Researcher: The target is the flagellar protein FliT from Shewanella: MKANHSVQITIEQWQQFSLGLRHYGDAQDWTNLVKLNQLLIKALHQVARADFTETPQQAFARVEVEKVHTQVLRDLKLARDQLSKELAGFNSSQVGLLAYQFTCISGEVDDI

The starting nanobody, numbered sequentially along its chain, is: EVQLVESGGGLVQPGRSLTLSCAASGFTVSNYLLGWYRQAPGKQRELVAAIYARGTNYADSVKGRFTISRDNAKNSIYLQMNSLRPEDTALYYCARLELTGNSLPWVWGQGTQVTVSS

A model of the two together, with the target as the first chain:
């Protein structure tokens, strides 16, 4: 066990976010995609509030997460459109929740 | 009890090939994101290859030389390594990502050593 665990988000962790987003997005595993997105939001807040400076390699890995996040959001929107005939009962669905969470990551919400 | 057991490492000459295996128990490989990582002495662990629902991902340094695959009947993943180079020398780990609770826990094997040397 490593007693000196850092609050930094490592290159490996950013890569795992990217891979997880691709995996659960491809598998249409919406439940785990929502869980992964919640962890991603926490990681982004940690980076935004941290006193340390990201290395260029860390920033590059984070930007790759943003690219994959955008692609998964497109996939979610397409899946939602395919379910359009159930739209009246759909507002609290995993797809709608996930799209909102990704919008928050993309900077639509100002710092409160 | 979840286990990953790597095998197939060894000493090989540059330019040769080697196939690594990762046998899984306690879960079904088709349901999880799995991958190969490697760590050379004094370096950080790095992703080599990953296999997910509809695709694969490779580090730039191994594209065109390494191939990851999955055999659901044997509940295993493999890494075919061709055109091996001295810089591929490392301890190779099979890994599974799992999203439990509020963390990104990893399940890792103990690793298999690959040494590429004349």
């Amino acid at each position: 066990m490593k007693a000196n665990h850092s609050v930094q988000i490592t290159i490996e962790q950013w890569q795992q976010f990217s891979l997880g987003l691709r995996h659960y997005g491809d598998a249409q595993d919406w439940t785990n995609l929502v869980k992964l997105n919640q962890l991603l939001i926490k990681a982004l807040h940690q980076v935004a509030r941290a006193d340390f400076t990201e290395t260029p390699q860390q920033a590059f890995a984070r930007v790759e997460v943003e690219k994959v996040h955008t692609q998964v959001l497109r996939d979610l929107k397409l899946a939602r459109d395919q379910l359009s005939k159930e739209l009246a009962g759909f507002n609290s669905s995993q797809v709608g929740l996930l799209a909102y969470q990704f919008t928050c990551i993309s900077g639509e919400v100002d710092d409160i | 009890e979840v286990q990953l057991v790597e095998s197939g490492g060894g000493l090989v000459q540059p330019g040769r090939s080697l196939t690594l295996s990762c046998a899984a128990s306690g879960f079904t490989v088709s349901n999880y994101l799995l991958g190969w990582y490697r760590q050379a002495p004094g370096k950080q662990r790095e992703l080599v290859a990953a296999i997910y629902a509809r695709g694969t991902n490779y580090a730039d340094s191994v594209k065109g030389r390494f191939t990851i695959s999955r055999d659901n009947a044997k509940n295993s993943i493999y890494l075919q390594m061709n055109s091996l180079r001295p810089e591929d020398t490392a301890l190779y780990y099979c890994a599974r990502l799992e999203l439990t609770g509020n963390s990104l826990p990893w399940v890792w094997g103990q690793g298999t050593q690959v040494t590429v040397s004349s």

Modeller: All structures and outcomes here are computed predictions, plausible but unconfirmed by experiment.

Researcher: What does A53D/R54D/S103T do in the first round?

Modeller: It is predicted to be harmful, so the start remains our reference, the best design so far. CDR2 gains acidic side chains and CDR3 a threonine, but neither design docks reliably, so contacts offer no explanation.

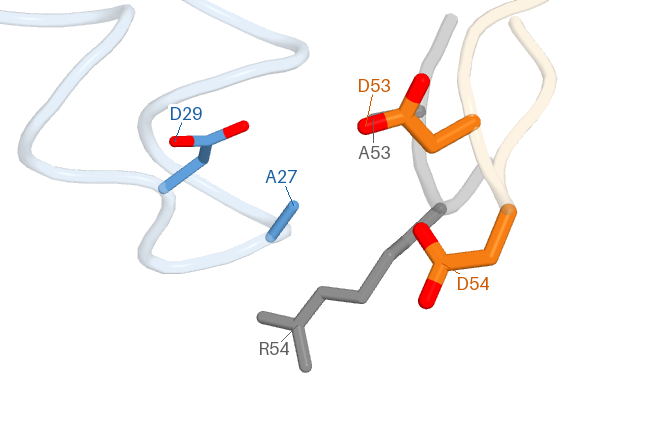
A53D/R54D near target Ala27 and Asp29, with the old binder overlaid on the new pose, old side chains gray, new ones orange and target residues blue. These views use one predicted model apiece and draw its polar contacts as dashes; the text counts only contacts that most of the models share.

Researcher: And R54P alone?

Modeller: It is inferior by the score. Proline removes a charge and restricts the CDR2 backbone, but placement remains too uncertain to say why it loses.

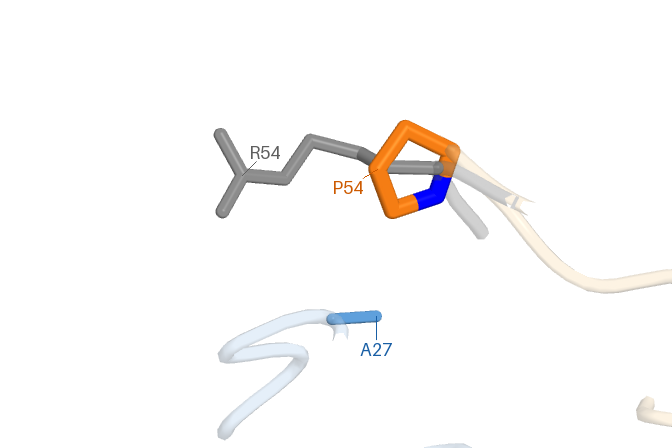
R54P near target Ala27, with the old binder overlaid on the new pose.

Researcher: What about Y52H/R54Y/L99V?

Modeller: This too is predicted to be harmful. It changes CDR2's aromatic residues and shortens a CDR3 side chain, still without a dependable binding mode to interpret.

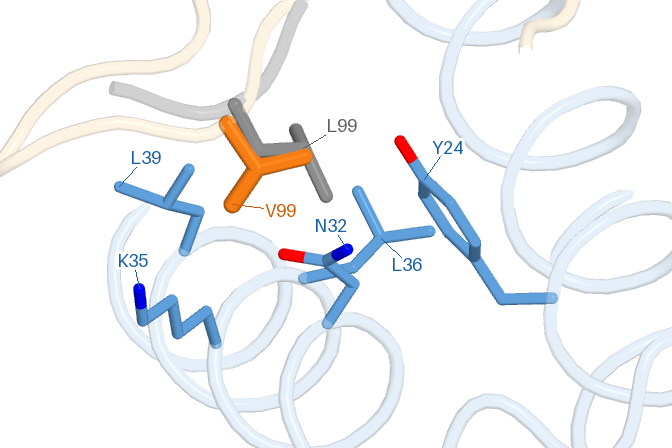
L99V with target Tyr24, Asn32, Lys35, Leu36 and Leu39.

Researcher: How does P105S fare?

Modeller: It is far superior by the score and becomes the reference. The binder now docks in a well-defined way, although its Ser105 only grazes target Gln16. The benefit probably comes from releasing proline's constraint on the CDR3 backbone.

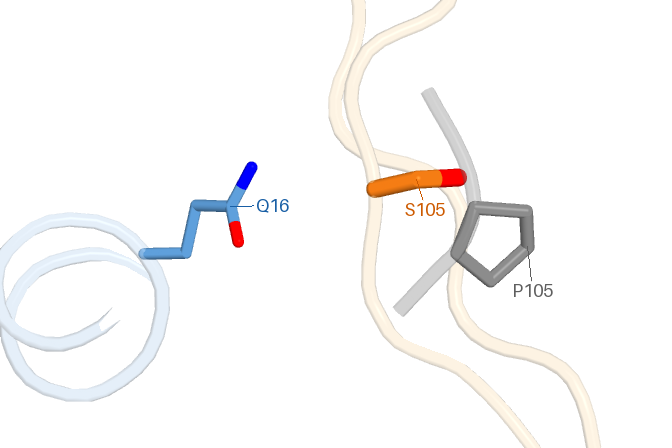
P105S beside target Gln16.

Researcher: On that background, what does W106L do?

Modeller: It is predicted to be harmless, with no gain, so the reference stays. In CDR3, Trp106 rests against target Glu12, Gln16 and Leu19. Leucine keeps only Gln16, and binder Tyr37 also loses Glu12. The large ring's extra packing seems dispensable here.

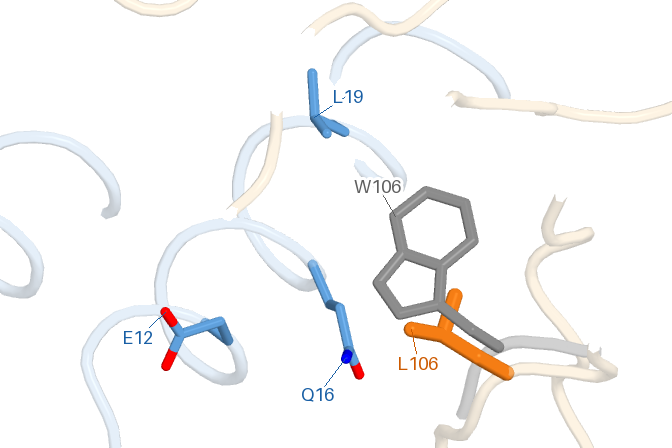
W106L with target Glu12, Gln16 and Leu19.

Researcher: And Y32L/A50L/S103D?

Modeller: That round is predicted to be very harmful, and reliable docking disappears. Beforehand, binder Ala50 sits against target Leu19, while binder Tyr32 and Ser103 merely brush target His23 and Leu39, respectively. Crowding at position 50 is plausible, but this round cannot separate the mutations.

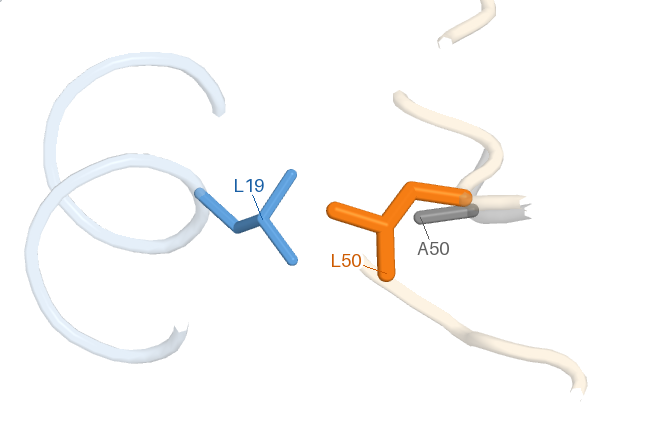
A50L near target Leu19, with the variant overlaid on the earlier pose.

Researcher: What happens with L33M in CDR1?

Modeller: By the score, it is inferior. Methionine meets target Leu19 and His23, as leucine does, but other contacts go: binder Tyr37 with target Glu12, binder Asn57 with target Leu19, and binder Arg54's backbone hydrogen bond to target Asp26. The longer side chain may disturb the surrounding fit.

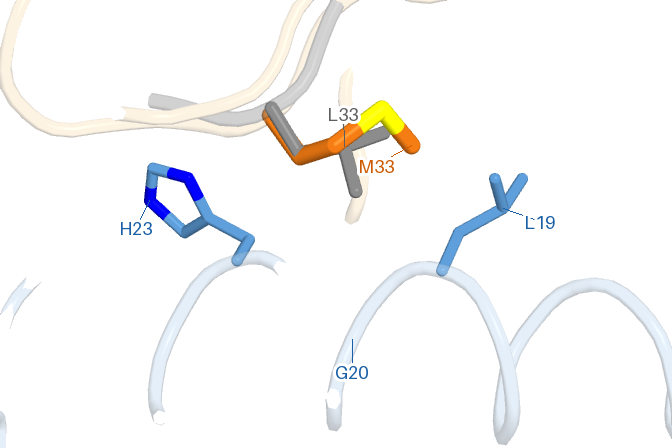
L33M with target Leu19, Gly20 and His23.

Researcher: What about L33S/R54N/G55Y?

Modeller: The set is predicted to be neutral and is not kept. The binder shifts, with its Ser33 hydrogen bonding to target Asp29, making a backbone hydrogen bond to His23 and touching Tyr24. Binder Asn54 lets go of target Asp26, while binder Tyr55 reaches target Gln28. The framework gains contacts with target Arg22, His23 and Asp26, but packing is lost elsewhere, including binder Ala50 against target Leu19. Gains and losses apparently cancel.

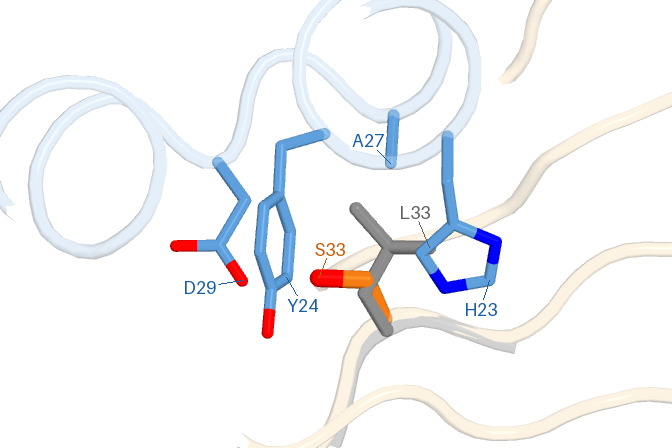
L33S with target His23, Tyr24, Ala27 and Asp29, with the old binder overlaid on the new pose.

Researcher: And R54K?

Modeller: It is level by the score, leaving the reference unchanged. Lysine preserves the positive charge, the packing against target Asp26 and the backbone hydrogen bond to it.

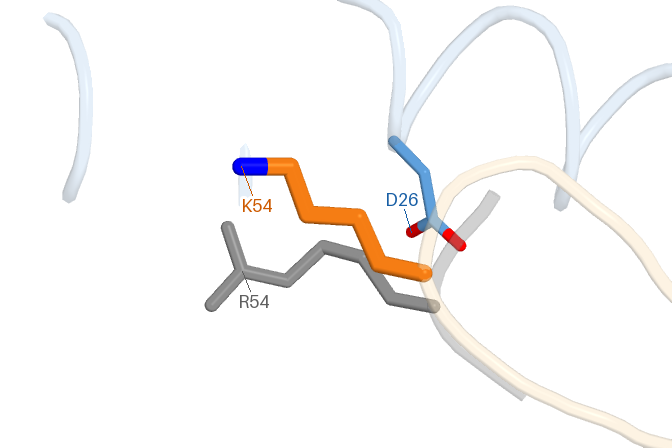
R54K beside target Asp26.

Researcher: How does Y32H/Y52T/G101P compare?

Modeller: It is predicted to be helpful, and all three mutations enter the reference. In CDR2, Tyr52 lies against target Arg22 and His23, whereas the smaller threonine keeps only His23. Binder positions 32 and 101 still just skim target His23 and Leu39, respectively, and binder Arg54 loses its backbone hydrogen bond to target Asp26. These contacts do not explain the gain, and no single mutation can take credit.

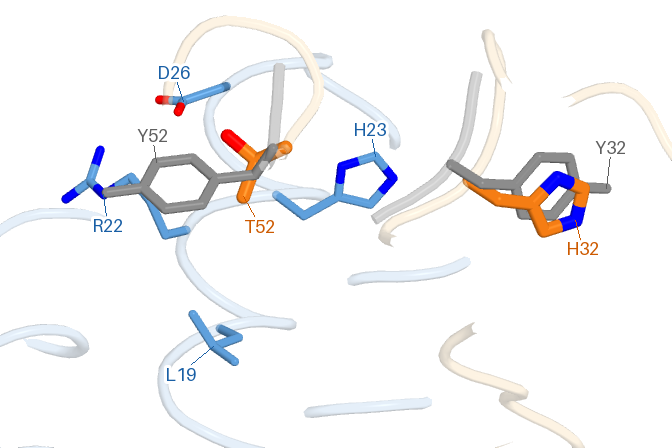
Y32H/Y52T with target Leu19, Arg22, His23 and Asp26.

Researcher: From there, what does H32L do?

Modeller: The variant is inferior by the score. Either side chain hardly reaches target His23, and binder Asn31 even gains a backbone hydrogen bond to it. The cause is unclear, though leucine might support CDR1's shape less well.

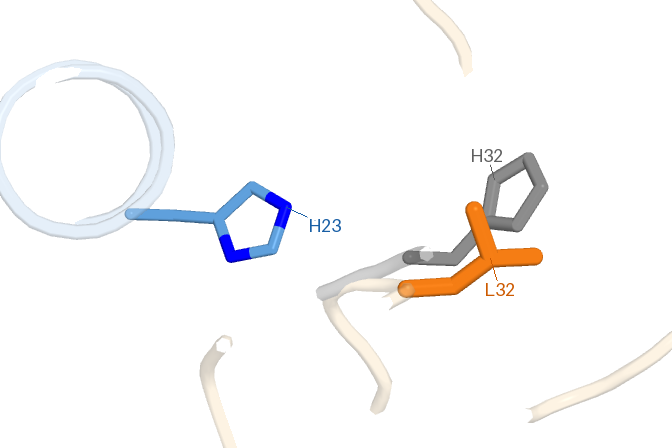
H32L beside target His23.

Researcher: And R54L/N57F/S105N?

Modeller: Together they are predicted to be harmless, but are not carried forward. Binder Leu54 still touches target Asp26, without arginine's hydrogen bond to that residue's backbone. Binder Phe57 takes over asparagine's contact with target Leu19, and binder Asn105 stays at the fringe of target Gln16. These positions appear fairly tolerant.

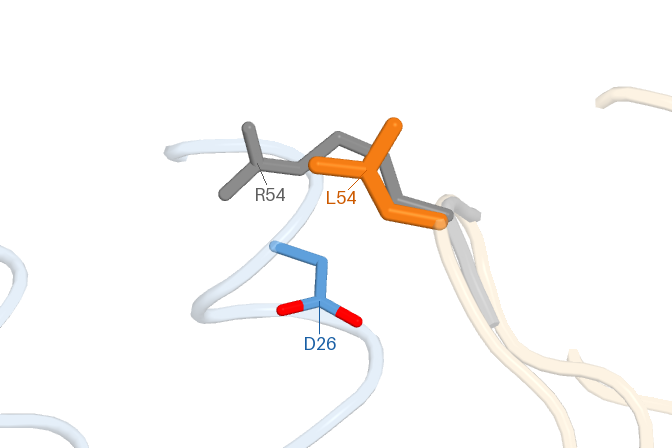
R54L beside target Asp26.

Researcher: What about L99M in CDR3?

Modeller: It is predicted to be harmful. Binder Leu99 nestles among target Tyr24, Asn32, Lys35 and Leu36. Methionine keeps these and adds Leu39, while binder Asn31 gains a backbone hydrogen bond to target His23. Leucine's branched shape may matter more than extra reach.

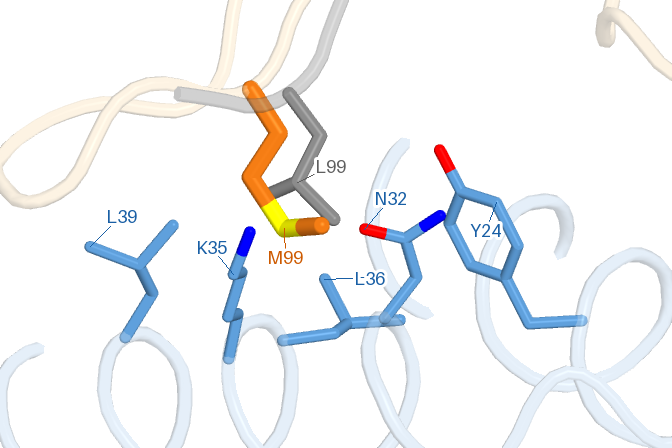
L99M with target Tyr24, Asn32, Lys35, Leu36 and Leu39.

Researcher: How does N31T fare?

Modeller: By the score it is about equal, and the reference stands. Binder Thr31 makes a backbone hydrogen bond to target His23, which asparagine only grazes, but that bond brings no evident benefit.

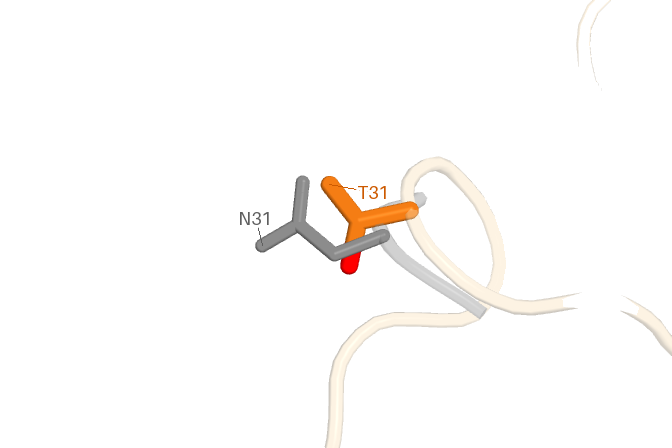
N31T, with no target residue close enough to be drawn.

Researcher: And L99K?

Modeller: That mutation is predicted to be very harmful. Leucine's packing gives way to a binder with no trustworthy placement. Burying a charge beside target Tyr24 and Leu36, near the positive Lys35, is probably costly.

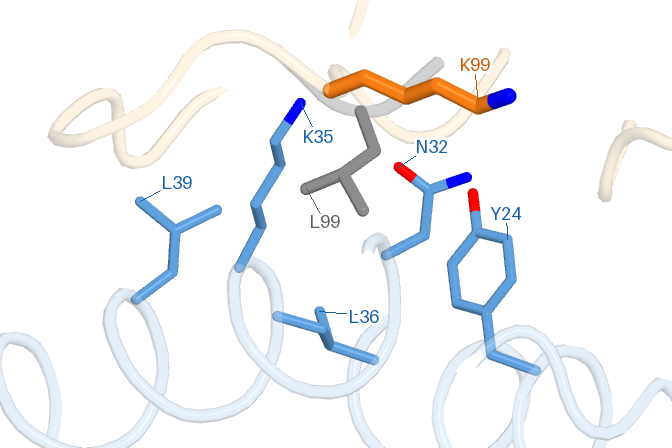
L99K with target Tyr24, Asn32, Lys35, Leu36 and Leu39.

Researcher: What does L33V/N102D/S105G do?

Modeller: This round is inferior by the score. Binder Val33 retains target Leu19 and His23, and both CDR3 positions remain marginal contacts. However, binder Arg54 loses its hydrogen bond to target Asp26, while binder Asn57 and Leu99 part from target Leu19 and Lys35, respectively. The interface seems to loosen, though which mutation is responsible is unknown.

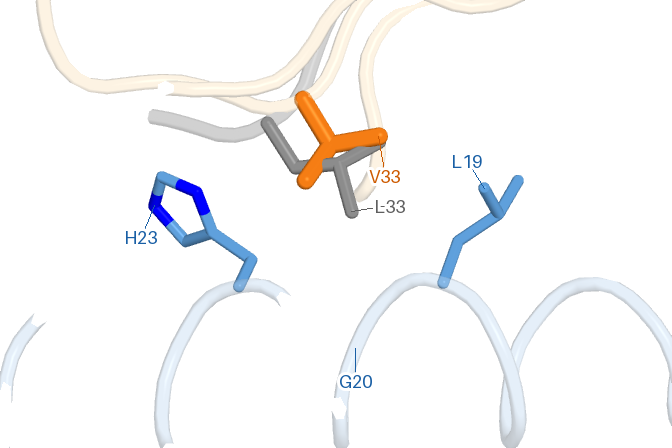
L33V with target Leu19, Gly20 and His23.

Researcher: And L97N?

Modeller: It is superior by the score and becomes the reference. In CDR3, Leu97 simply leans on target Gln16, whereas asparagine hydrogen bonds to both Gln16 and Tyr24. Target Gln16 also gains a backbone hydrogen bond with binder Ser105 and a hydrogen bond with binder Trp106. An amide can both donate and accept hydrogen bonds, which likely suits this polar spot.

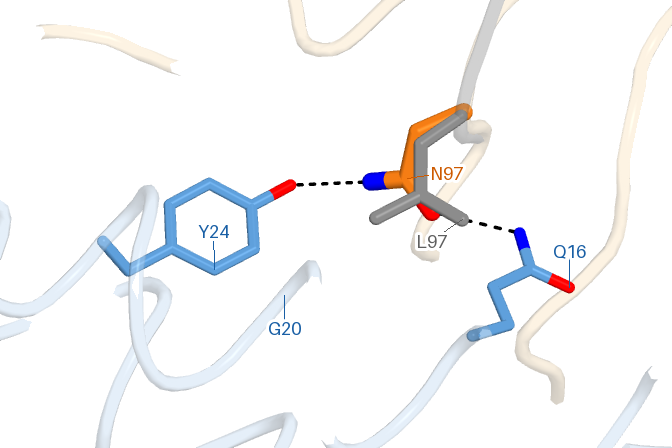
L97N with target Gln16, Gly20 and Tyr24.

Researcher: What about A50L by itself?

Modeller: It is far inferior by the score. Binder Ala50 fits against target Leu19, and with leucine there the docking becomes unreliable. This supports the earlier suspicion that there is little room at that position.

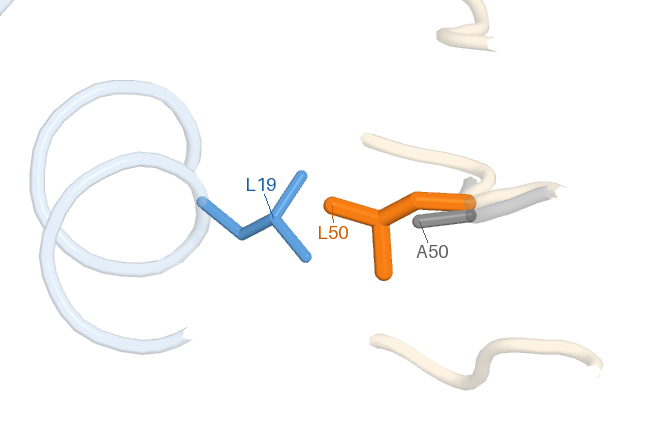
A50L near target Leu19, with the variant overlaid on the earlier pose.

Researcher: And A53S?

Modeller: It is predicted to be very harmful. Binder Ala53 makes a backbone hydrogen bond to target His23 and tucks against Asp26 and Ala27. With serine, no convincing binding mode remains, perhaps because the snug site cannot accommodate an added polar group.

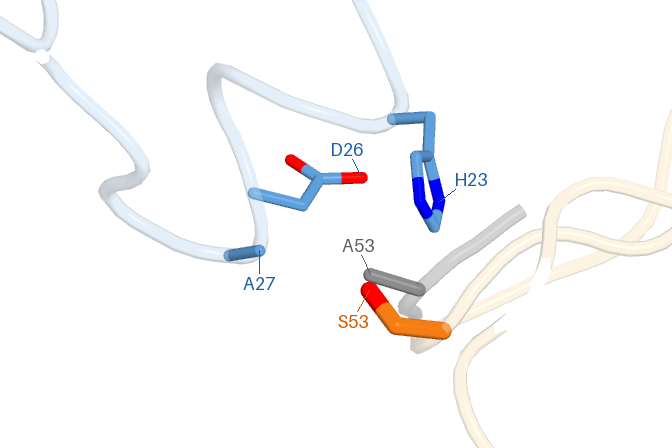
A53S with target His23, Asp26 and Ala27.

Researcher: Which design is best overall?

Modeller: The one carrying Y32H/Y52T/L97N/G101P/P105S, which is far superior to the start by the score and has a confidently predicted interface: EVQLVESGGGLVQPGRSLTLSCAASGFTVSNHLLGWYRQAPGKQRELVAAITARGTNYADSVKGRFTISRDNAKNSIYLQMNSLRPEDTALYYCARNELTPNSLSWVWGQGTQVTVSS

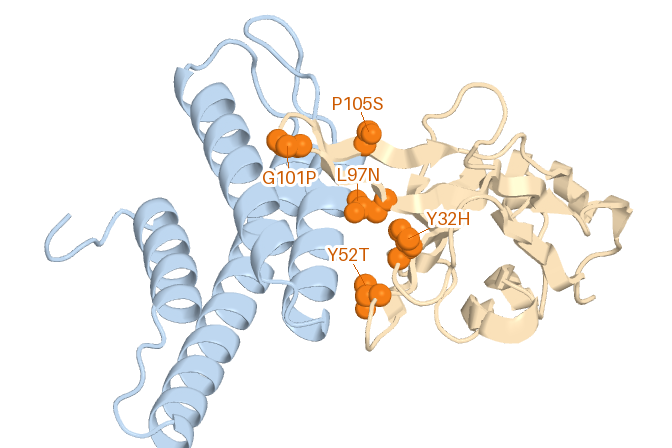
The final complex, with the target pale blue, the binder pale orange and side chains that differ from the start as orange spheres.

Researcher: What does this target want from a binder?

Modeller: The predictions favor a close fit to its helices. In CDR3, they favor Asn97 bonding to target Gln16 and Tyr24, hydrophobic Leu99 against target Tyr24 and Leu36, and serine over proline at 105. In the other loops, they favor Leu33 against target Leu19 and His23, and small alanines at 50 and 53.

Binder Leu104 also covers target Gln16, Phe17 and Leu36, and framework Arg45 forms a salt bridge with target Glu12, though neither position is varied. Binder positions 31, 54, 57 and 106 appear more forgiving. The predictions argue against bulk at 50, a polar group at 53, lysine at 99, methionine at 33 or 99, and leucine at 32.